The binder, a 113-residue nanobody, covered a surface formed by several strands, one face of a helix and the adjoining loops of its target, a GNAT family acetyltransferase from Gammaproteobacteria. No binding measurements entered this account, and all structures and outcomes were predicted.

Target sequence: MSQIPSVTIKPINWKETLPLRHKVLWPDKPVGFCLVDGDESAWHLGAYLDETMVGVASVFALGEQARLRKFAVDPEHQNKGIGSQMLTFIINALRQQGTVSTFWCDARESASAVYQRVGMKKYGERFFKGDIPYFKMSMSIK

Starting design: QVQLQESGGGLVQPGGSLRLSCAASGTSRFSINVGWYRQAPGKERELVASIFPQDYAKYAESVEGRFTISRDNVKNTLYLQMNSLKPEDTAMYYCRDNSYGSWGQGTQVTVSS

A model of the two together, with the target as the first chain:
Amino acid sequence: MSQIPSVTIKPINWKETLPLRHKVLWPDKPVGFCLVDGDESAWHLGAYLDETMVGVASVFALGEQARLRKFAVDPEHQNKGIGSQMLTFIINALRQQGTVSTFWCDARESASAVYQRVGMKKYGERFFKGDIPYFKMSMSIK
Amino acid sequence: QVQLQESGGGLVQPGGSLRLSCAASGTSRFSINVGWYRQAPGKERELVASIFPQDYAKYAESVEGRFTISRDNVKNTLYLQMNSLKPEDTAMYYCRDNSYGSWGQGTQVTVSS
């Protein structure tokens, strides 16, 4: 508990997501590879240690479903509970607002523990993006 | 699809106040984030304010401290309280559900000097 850094989580502009999306997810591609259709209208969050952004997440809604995309924590700060803090923040905010019923994502199999820890469950069949195995993961917000 | 209807615009003197409302109708509710935009004659439509979960609000610099965005999820209504109005606030004001990309028809605000 006392060794987990406390982060400030706040909404950010879609352009502000790009440095960490690029650094963590697509370091060998141009920054433009990090764009997501619908970025201008999505809910983007940054996690900060002081003035340094150390995590990003983006939440897209269609109807009553909210999808997490491009969830990334700076490698220098991984495995310190920052991801769990961001997911918990998102889940609590969606429950409080009451406009969606389902929160879901495509999760790497190797990372499924962080999603399970916050209450998400695997759904559907295992699938692959390239050679990397994935599951859809979801939870009820109601 | 959400259907949006703005109201509350009008003519007001500098320094005055107006409260805009935007009602969502049909079977849908406002989604995760919603906002107000404005367009003055000869200018591009610009963001005025957005509101996100936990009532986190983001404002254009030109209106910060004077305008307040809020939403009522029971009434399914978005509000913009505009205080200390200036002639440069004169514009057509639109609400938008940013998750669906839906726009309202607009309500005119005119601040006469």

Residues were numbered sequentially along each chain, not by an antibody scheme. Initially, the binder's CDR1 set Ile32 against target Trp43, Ala61 and Leu94. CDR2 covered target Pro11, Trp43 and the helix bearing Phe89, Ala93 and Gln97, while CDR3 reached target Ser41, Ala61 and Gly63. Each candidate was made by mutating the best design so far.

The serine 99 to glycine mutation in CDR3 greatly boosted predicted affinity. Ser99 had rested against target Ala61, whereas Gly99 formed a main-chain hydrogen bond with the backbone of target Gly63. Binder Phe52 also gained contact with target Ser41 and Ala42, and binder Ile32 with target Val100. Removing the side chain probably let the two backbones approach closely, and the mutation was carried forward.

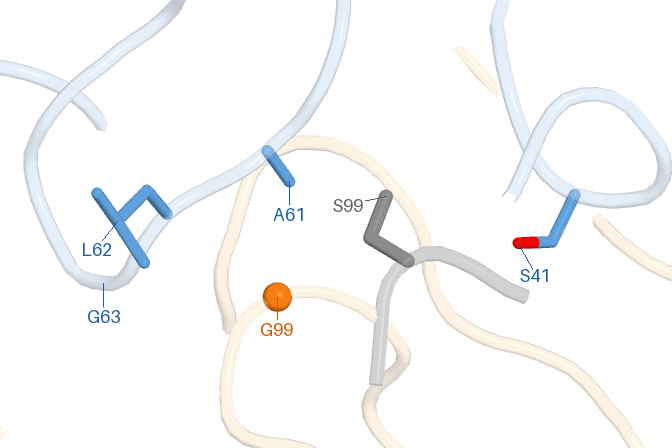
Serine 99 to glycine near target Ala61 and Gly63, with the old side chain in gray, the new residue in orange and target residues in blue. In every panel, a dashed line is a polar contact in that particular model; the discussion ignores those that don't recur across predictions.

When CDR1 was mutated from isoleucine 32 to valine, modelled binding was poorer. Valine kept the backbone hydrogen bond to target Gln97 but lay against target Leu94 instead of Ala61 and Val100. One carbon shorter, it may have filled this hydrophobic patch less completely. Ile32 was retained.

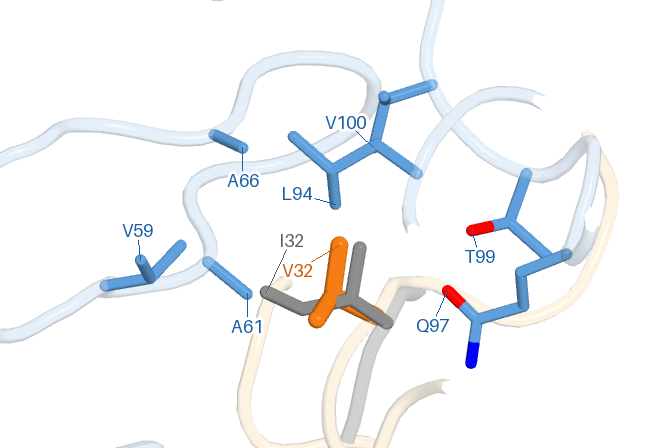
Isoleucine 32 to valine among target Ala61, Leu94, Gln97 and Val100.

Given tyrosine 100 to alanine in CDR3, the candidate was expected to bind far less well than the best design so far. Tyr100 had lain against target Gly63, while alanine found no lasting contact. Binder Gly99 lost its backbone hydrogen bond, and binder Phe52 parted from target Ser41 and Ala42. Glycine leaves its backbone accessible to a flat ring, so Tyr100 may have steadied CDR3 there.

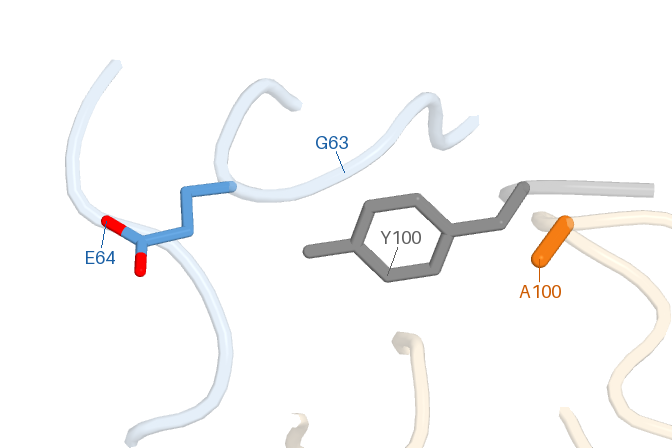
Tyrosine 100 to alanine beside target Gly63 and Glu64.

Against the best design so far, phenylalanine 52 to arginine in CDR2 was predicted to leave a much poorer binder. Phe52 had covered target Ser41, Ala42 and Trp43. The mutant could not be placed reliably on the target, so its contacts offered no explanation, although a flexible, charged side chain was plausibly a poor substitute for a nonpolar ring.

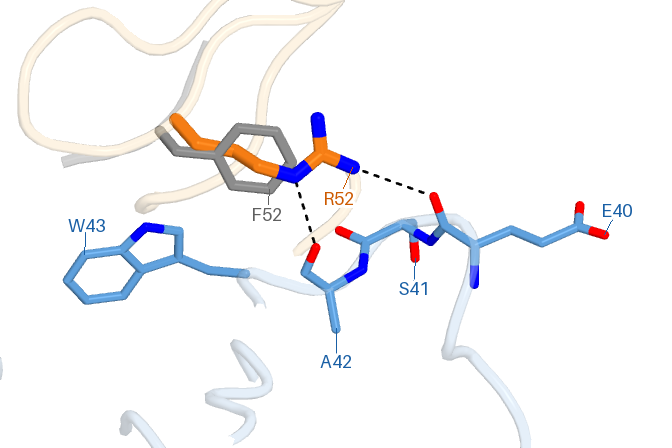
Phenylalanine 52 to arginine near target Glu40, Ser41, Ala42 and Trp43.

The tyrosine 100 to serine mutation severely compromised computed affinity. Like alanine, serine gave up the contact with target Gly63, and the hydrogen bond from binder Gly99 disappeared. Binder Ile32 also left target Val100, and binder Phe52 left target Ser41. A hydroxyl on a short side chain apparently could not replace the ring, and Tyr100 stayed.

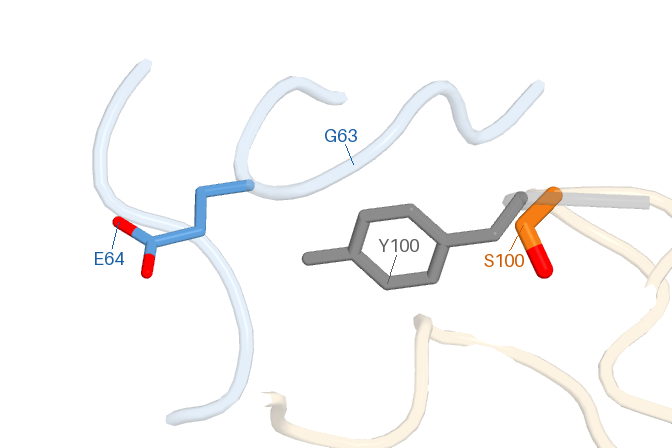
Tyrosine 100 to serine beside target Gly63 and Glu64.

When asparagine 33 to threonine in CDR1 was combined with proline 53 to tyrosine in CDR2, predicted binding was much poorer. Asn33 had only grazed target Ser41, while Pro53 had nestled against target Trp43, Ala93 and Gln97. No dependable arrangement of the complex emerged. Tyrosine may have crowded that space or altered the loop, but the two mutations' effects could not be separated.

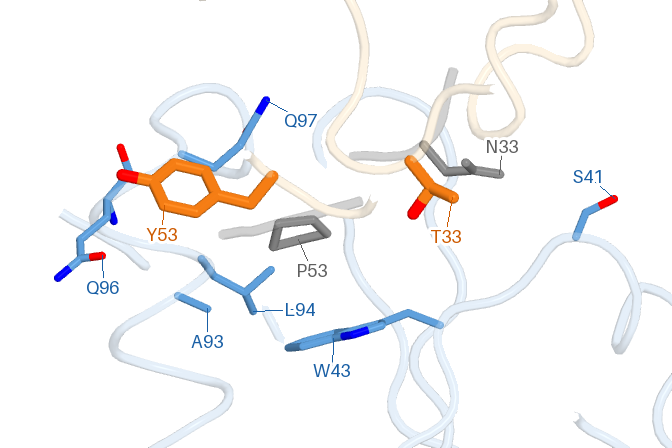
Proline 53 to tyrosine and asparagine 33 to threonine, with target Ser41, Trp43, Ala93 and Gln97.

Given asparagine 33 to serine, the candidate was expected to surpass the best design so far in binding. Serine turned a marginal contact into a hydrogen bond with the backbone of target Ser41, suggesting that its short reach suited this loop. The gain came although binder Ile32 lost its hydrogen bond to target Gln97 and its contact with target Val100, and binder Pro53 left target Ala93. Ser33 was carried forward.

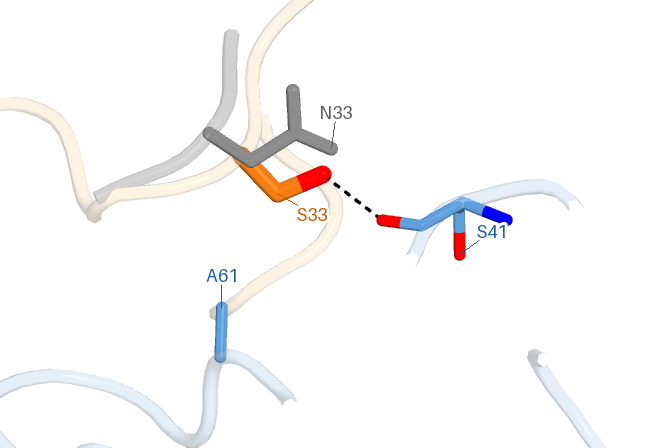
Asparagine 33 to serine near target Ser41 and Ala61.

Against this new best design, phenylalanine 30 to leucine in CDR1 with glutamine 54 to leucine in CDR2 was predicted to yield a better binder. Position 30 scarcely reached target Thr99 before or after, and position 54 remained against target Phe89 and Ala93. Leucine plausibly matched that nonpolar helix face better than glutamine, but neither mutation was tested alone. Both were kept.

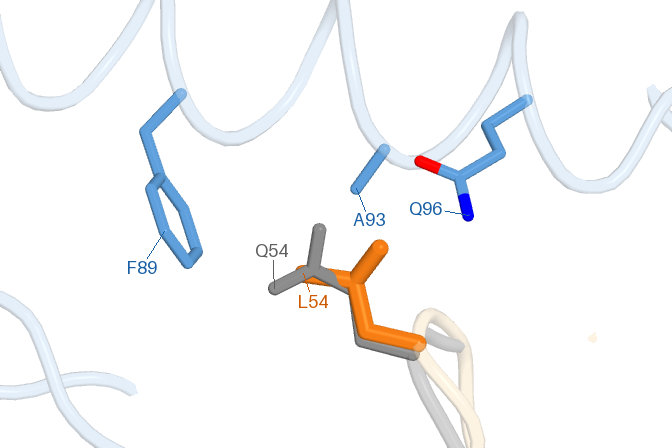
Glutamine 54 to leucine beside target Phe89, Ala93 and Gln96.

The glycine 99 to threonine mutation sharply reduced predicted affinity. The new side chain pressed against target Ala61 and Leu62, but the backbone hydrogen bond with target Gly63 was lost. Binder Ile32 re-engaged target Gln97, while the binder's framework residue Asn73 left target Thr99. The branched side chain probably held the backbones apart.

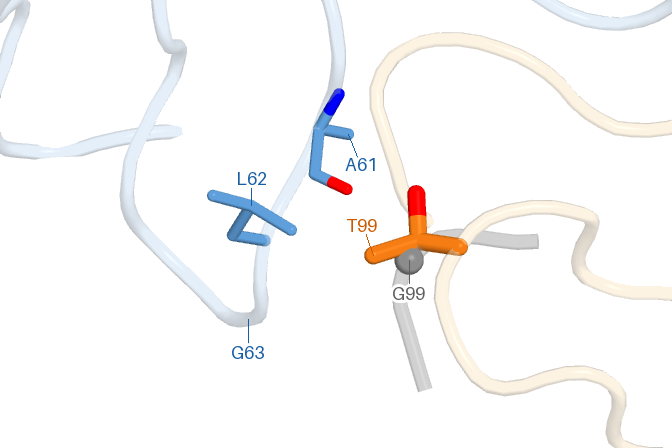
Glycine 99 to threonine beside target Ala61, Leu62 and Gly63.

When glycine 99 to glutamine was made instead, modelled binding was much poorer. Glutamine contacted target Ala61 and hydrogen-bonded to its backbone, again at the expense of the bond with target Gly63. Contacts along the target helix increased, but binder Phe52 lost target Ser41 and Ala42. As with serine and threonine, a side chain here seemed to obstruct backbone pairing, and Gly99 remained.

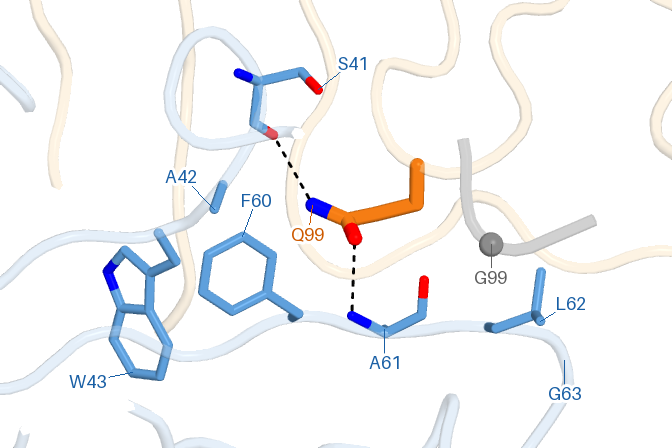
Glycine 99 to glutamine near target Ser41, Ala61 and Gly63.

Given leucine 30 to tyrosine, the candidate was expected to fall short of the best design so far in binding. Leu30 had merely brushed target Thr99, to which Tyr30 formed a hydrogen bond through its backbone. Binder Ser31 and Arg71 gained hydrogen bonds to target Gln97, while binder Asn73 lost its hold on target Gln97 and Thr99. This exchange did not clearly explain the decline.

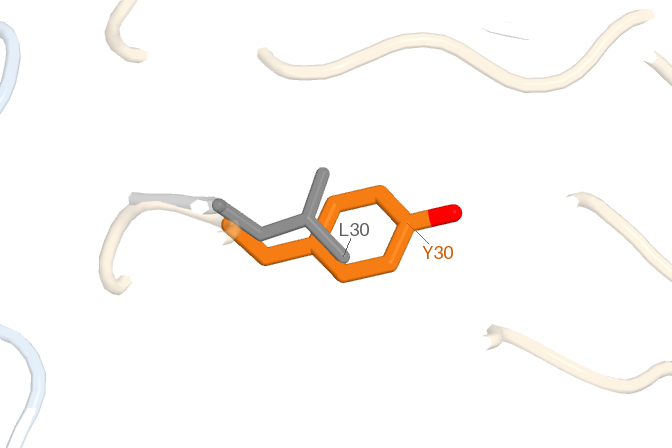
Leucine 30 to tyrosine, with no target residue close enough to be drawn.

Relative to the best design so far, serine 33 to aspartate was predicted to give a poorer binder. Aspartate lost the hydrogen bond to target Ser41, only skimming that residue and target Ala42 and Ala61. Binder Asn98 also left target Ser41, although binder Pro53 regained target Ala93. A carboxylate, which normally cannot donate a hydrogen bond, may have lacked a partner here.

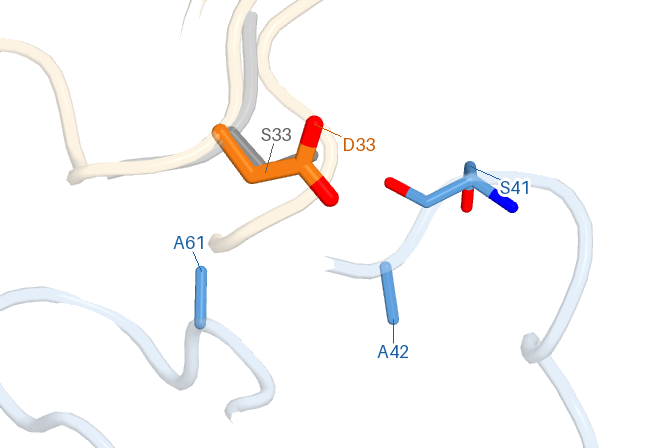
Serine 33 to aspartate near target Ser41, Ala42 and Ala61.

The proline 53 to histidine mutation strongly compromised computed affinity. Histidine kept proline's contact with target Gln97 but not with target Trp43. Its neighbours shifted too: binder Phe52 traded target Ser41 and Ala42 for Val59, binder Leu54 left target Phe89, and binder Tyr56 reached target Trp43. The compact, rigid proline had probably held CDR2 in position.

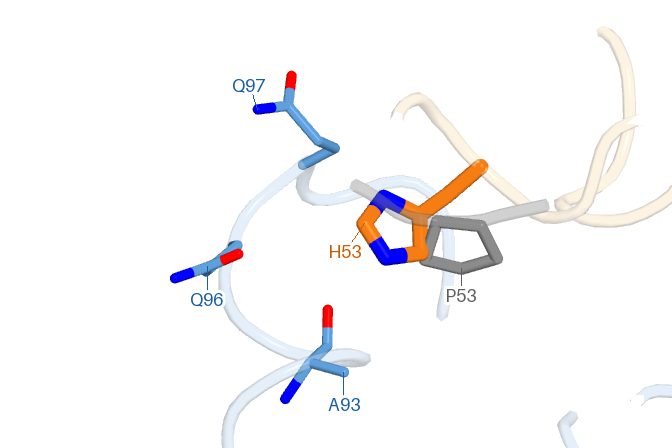
Proline 53 to histidine near target Ala93, Gln96 and Gln97, with the previous binder superposed on the new pose.

When serine 28 to tryptophan and serine 31 to arginine were made together in CDR1, predicted binding was far poorer. Both serines had touched the target only lightly. Trp28 found no stable partner, whereas Arg31 formed a salt bridge with target Glu64 and hydrogen bonds to the backbones of target Gly63 and Thr99. Binder Phe52 lost target Ser41 and binder Asn73 lost target Thr99, but the contacts neither explained so large a decline nor singled out either mutation.

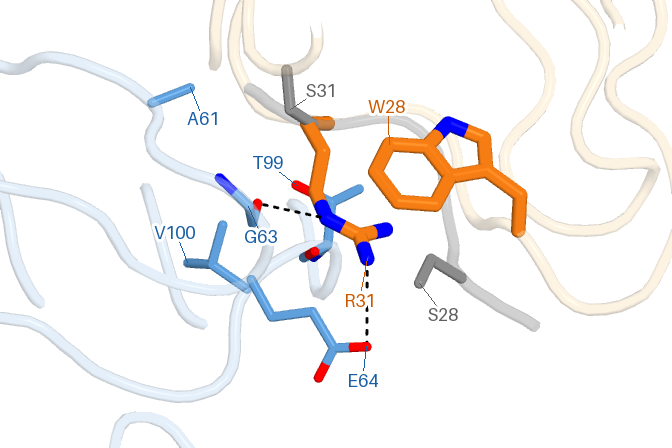
Serine 31 to arginine and serine 28 to tryptophan, with target Gly63, Glu64 and Thr99.

Given phenylalanine 52 to tyrosine and tyrosine 100 to tryptophan, the candidate was expected to roughly equal the best design so far in binding. Tyr52 preserved the contacts with target Ser41, Ala42 and Trp43 and added a hydrogen bond to the backbone of target Ser41. Trp100 still covered target Gly63 and extended to target Glu64. Keeping both positions aromatic seemed sufficient, but the pair brought no clear advantage and was not adopted.

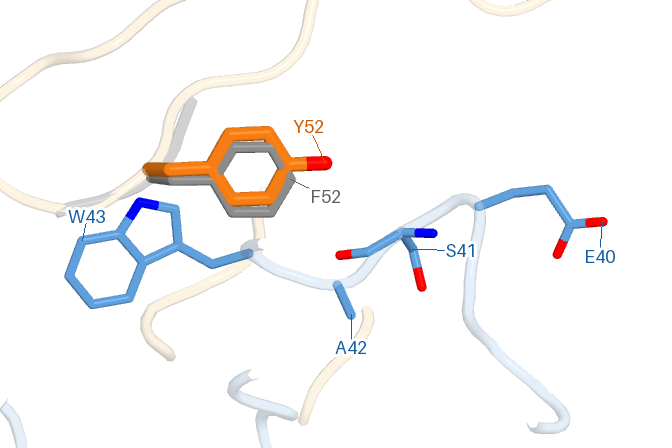
Phenylalanine 52 to tyrosine beside target Ser41, Ala42 and Trp43.

Against the best design so far, leucine 30 to arginine with serine 33 to leucine was predicted to leave a much poorer binder. Arg30 replaced a faint contact with a hydrogen bond from its backbone to target Thr99. Leu33 exchanged the bond to target Ser41 for contacts with target Ala42, Phe60 and Ala61. Among other shifts, binder Ile32 lost target Ala61 and binder Phe52 lost target Ser41. Crowding at position 33 was plausible, although either mutation could have been responsible.

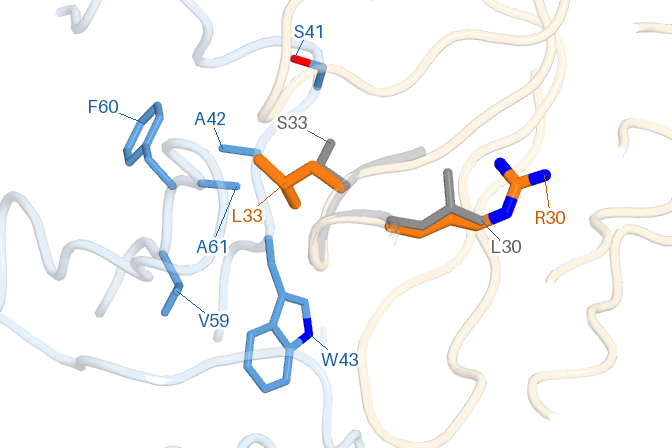
Serine 33 to leucine and leucine 30 to arginine, with target Ser41, Ala42, Phe60 and Ala61.

The best design overall combined serine 99 to glycine, asparagine 33 to serine, phenylalanine 30 to leucine and glutamine 54 to leucine. Its interface was modelled with confidence, and it was predicted to bind far better than the starting design.

Final design: QVQLQESGGGLVQPGGSLRLSCAASGTSRLSISVGWYRQAPGKERELVASIFPLDYAKYAESVEGRFTISRDNVKNTLYLQMNSLKPEDTAMYYCRDNGYGSWGQGTQVTVSS

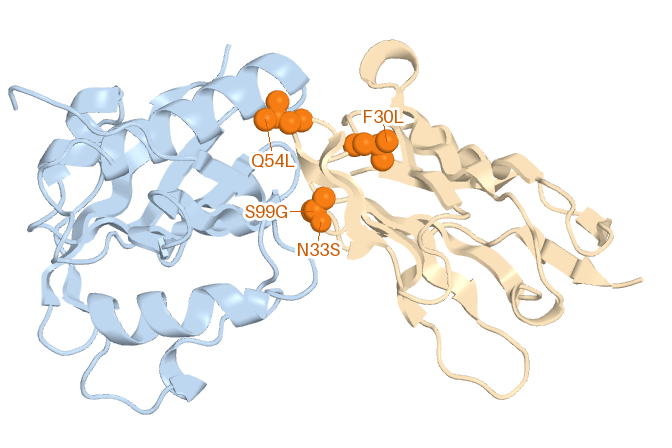
The whole final complex, with the target in pale blue, the binder in pale orange and side chains that differ from the start as orange spheres.

Taken together, the predictions favored small residues that hydrogen-bonded to the backbone of two target loops, each supported by an aromatic ring. At target Gly63, this meant glycine at binder position 99 and a ring at 100. At target Ser41, it meant serine at binder position 33 and a ring at 52, which also covered target Trp43. Nonpolar contacts completed the preferred interface: binder Ile32 on target Val59 and Ala61, binder Pro53 against target Trp43 and Gln97, and binder Leu54, introduced together with Leu30, on target Phe89 and Ala93. The predictions disfavored every side chain tried at binder position 99, small residues at 100, arginine at 52, aspartate at 33, histidine at 53, valine at 32 and tyrosine at 30. Additional hydrogen bonds, or even a salt bridge, did not reliably improve predicted binding, particularly where existing contacts were disturbed.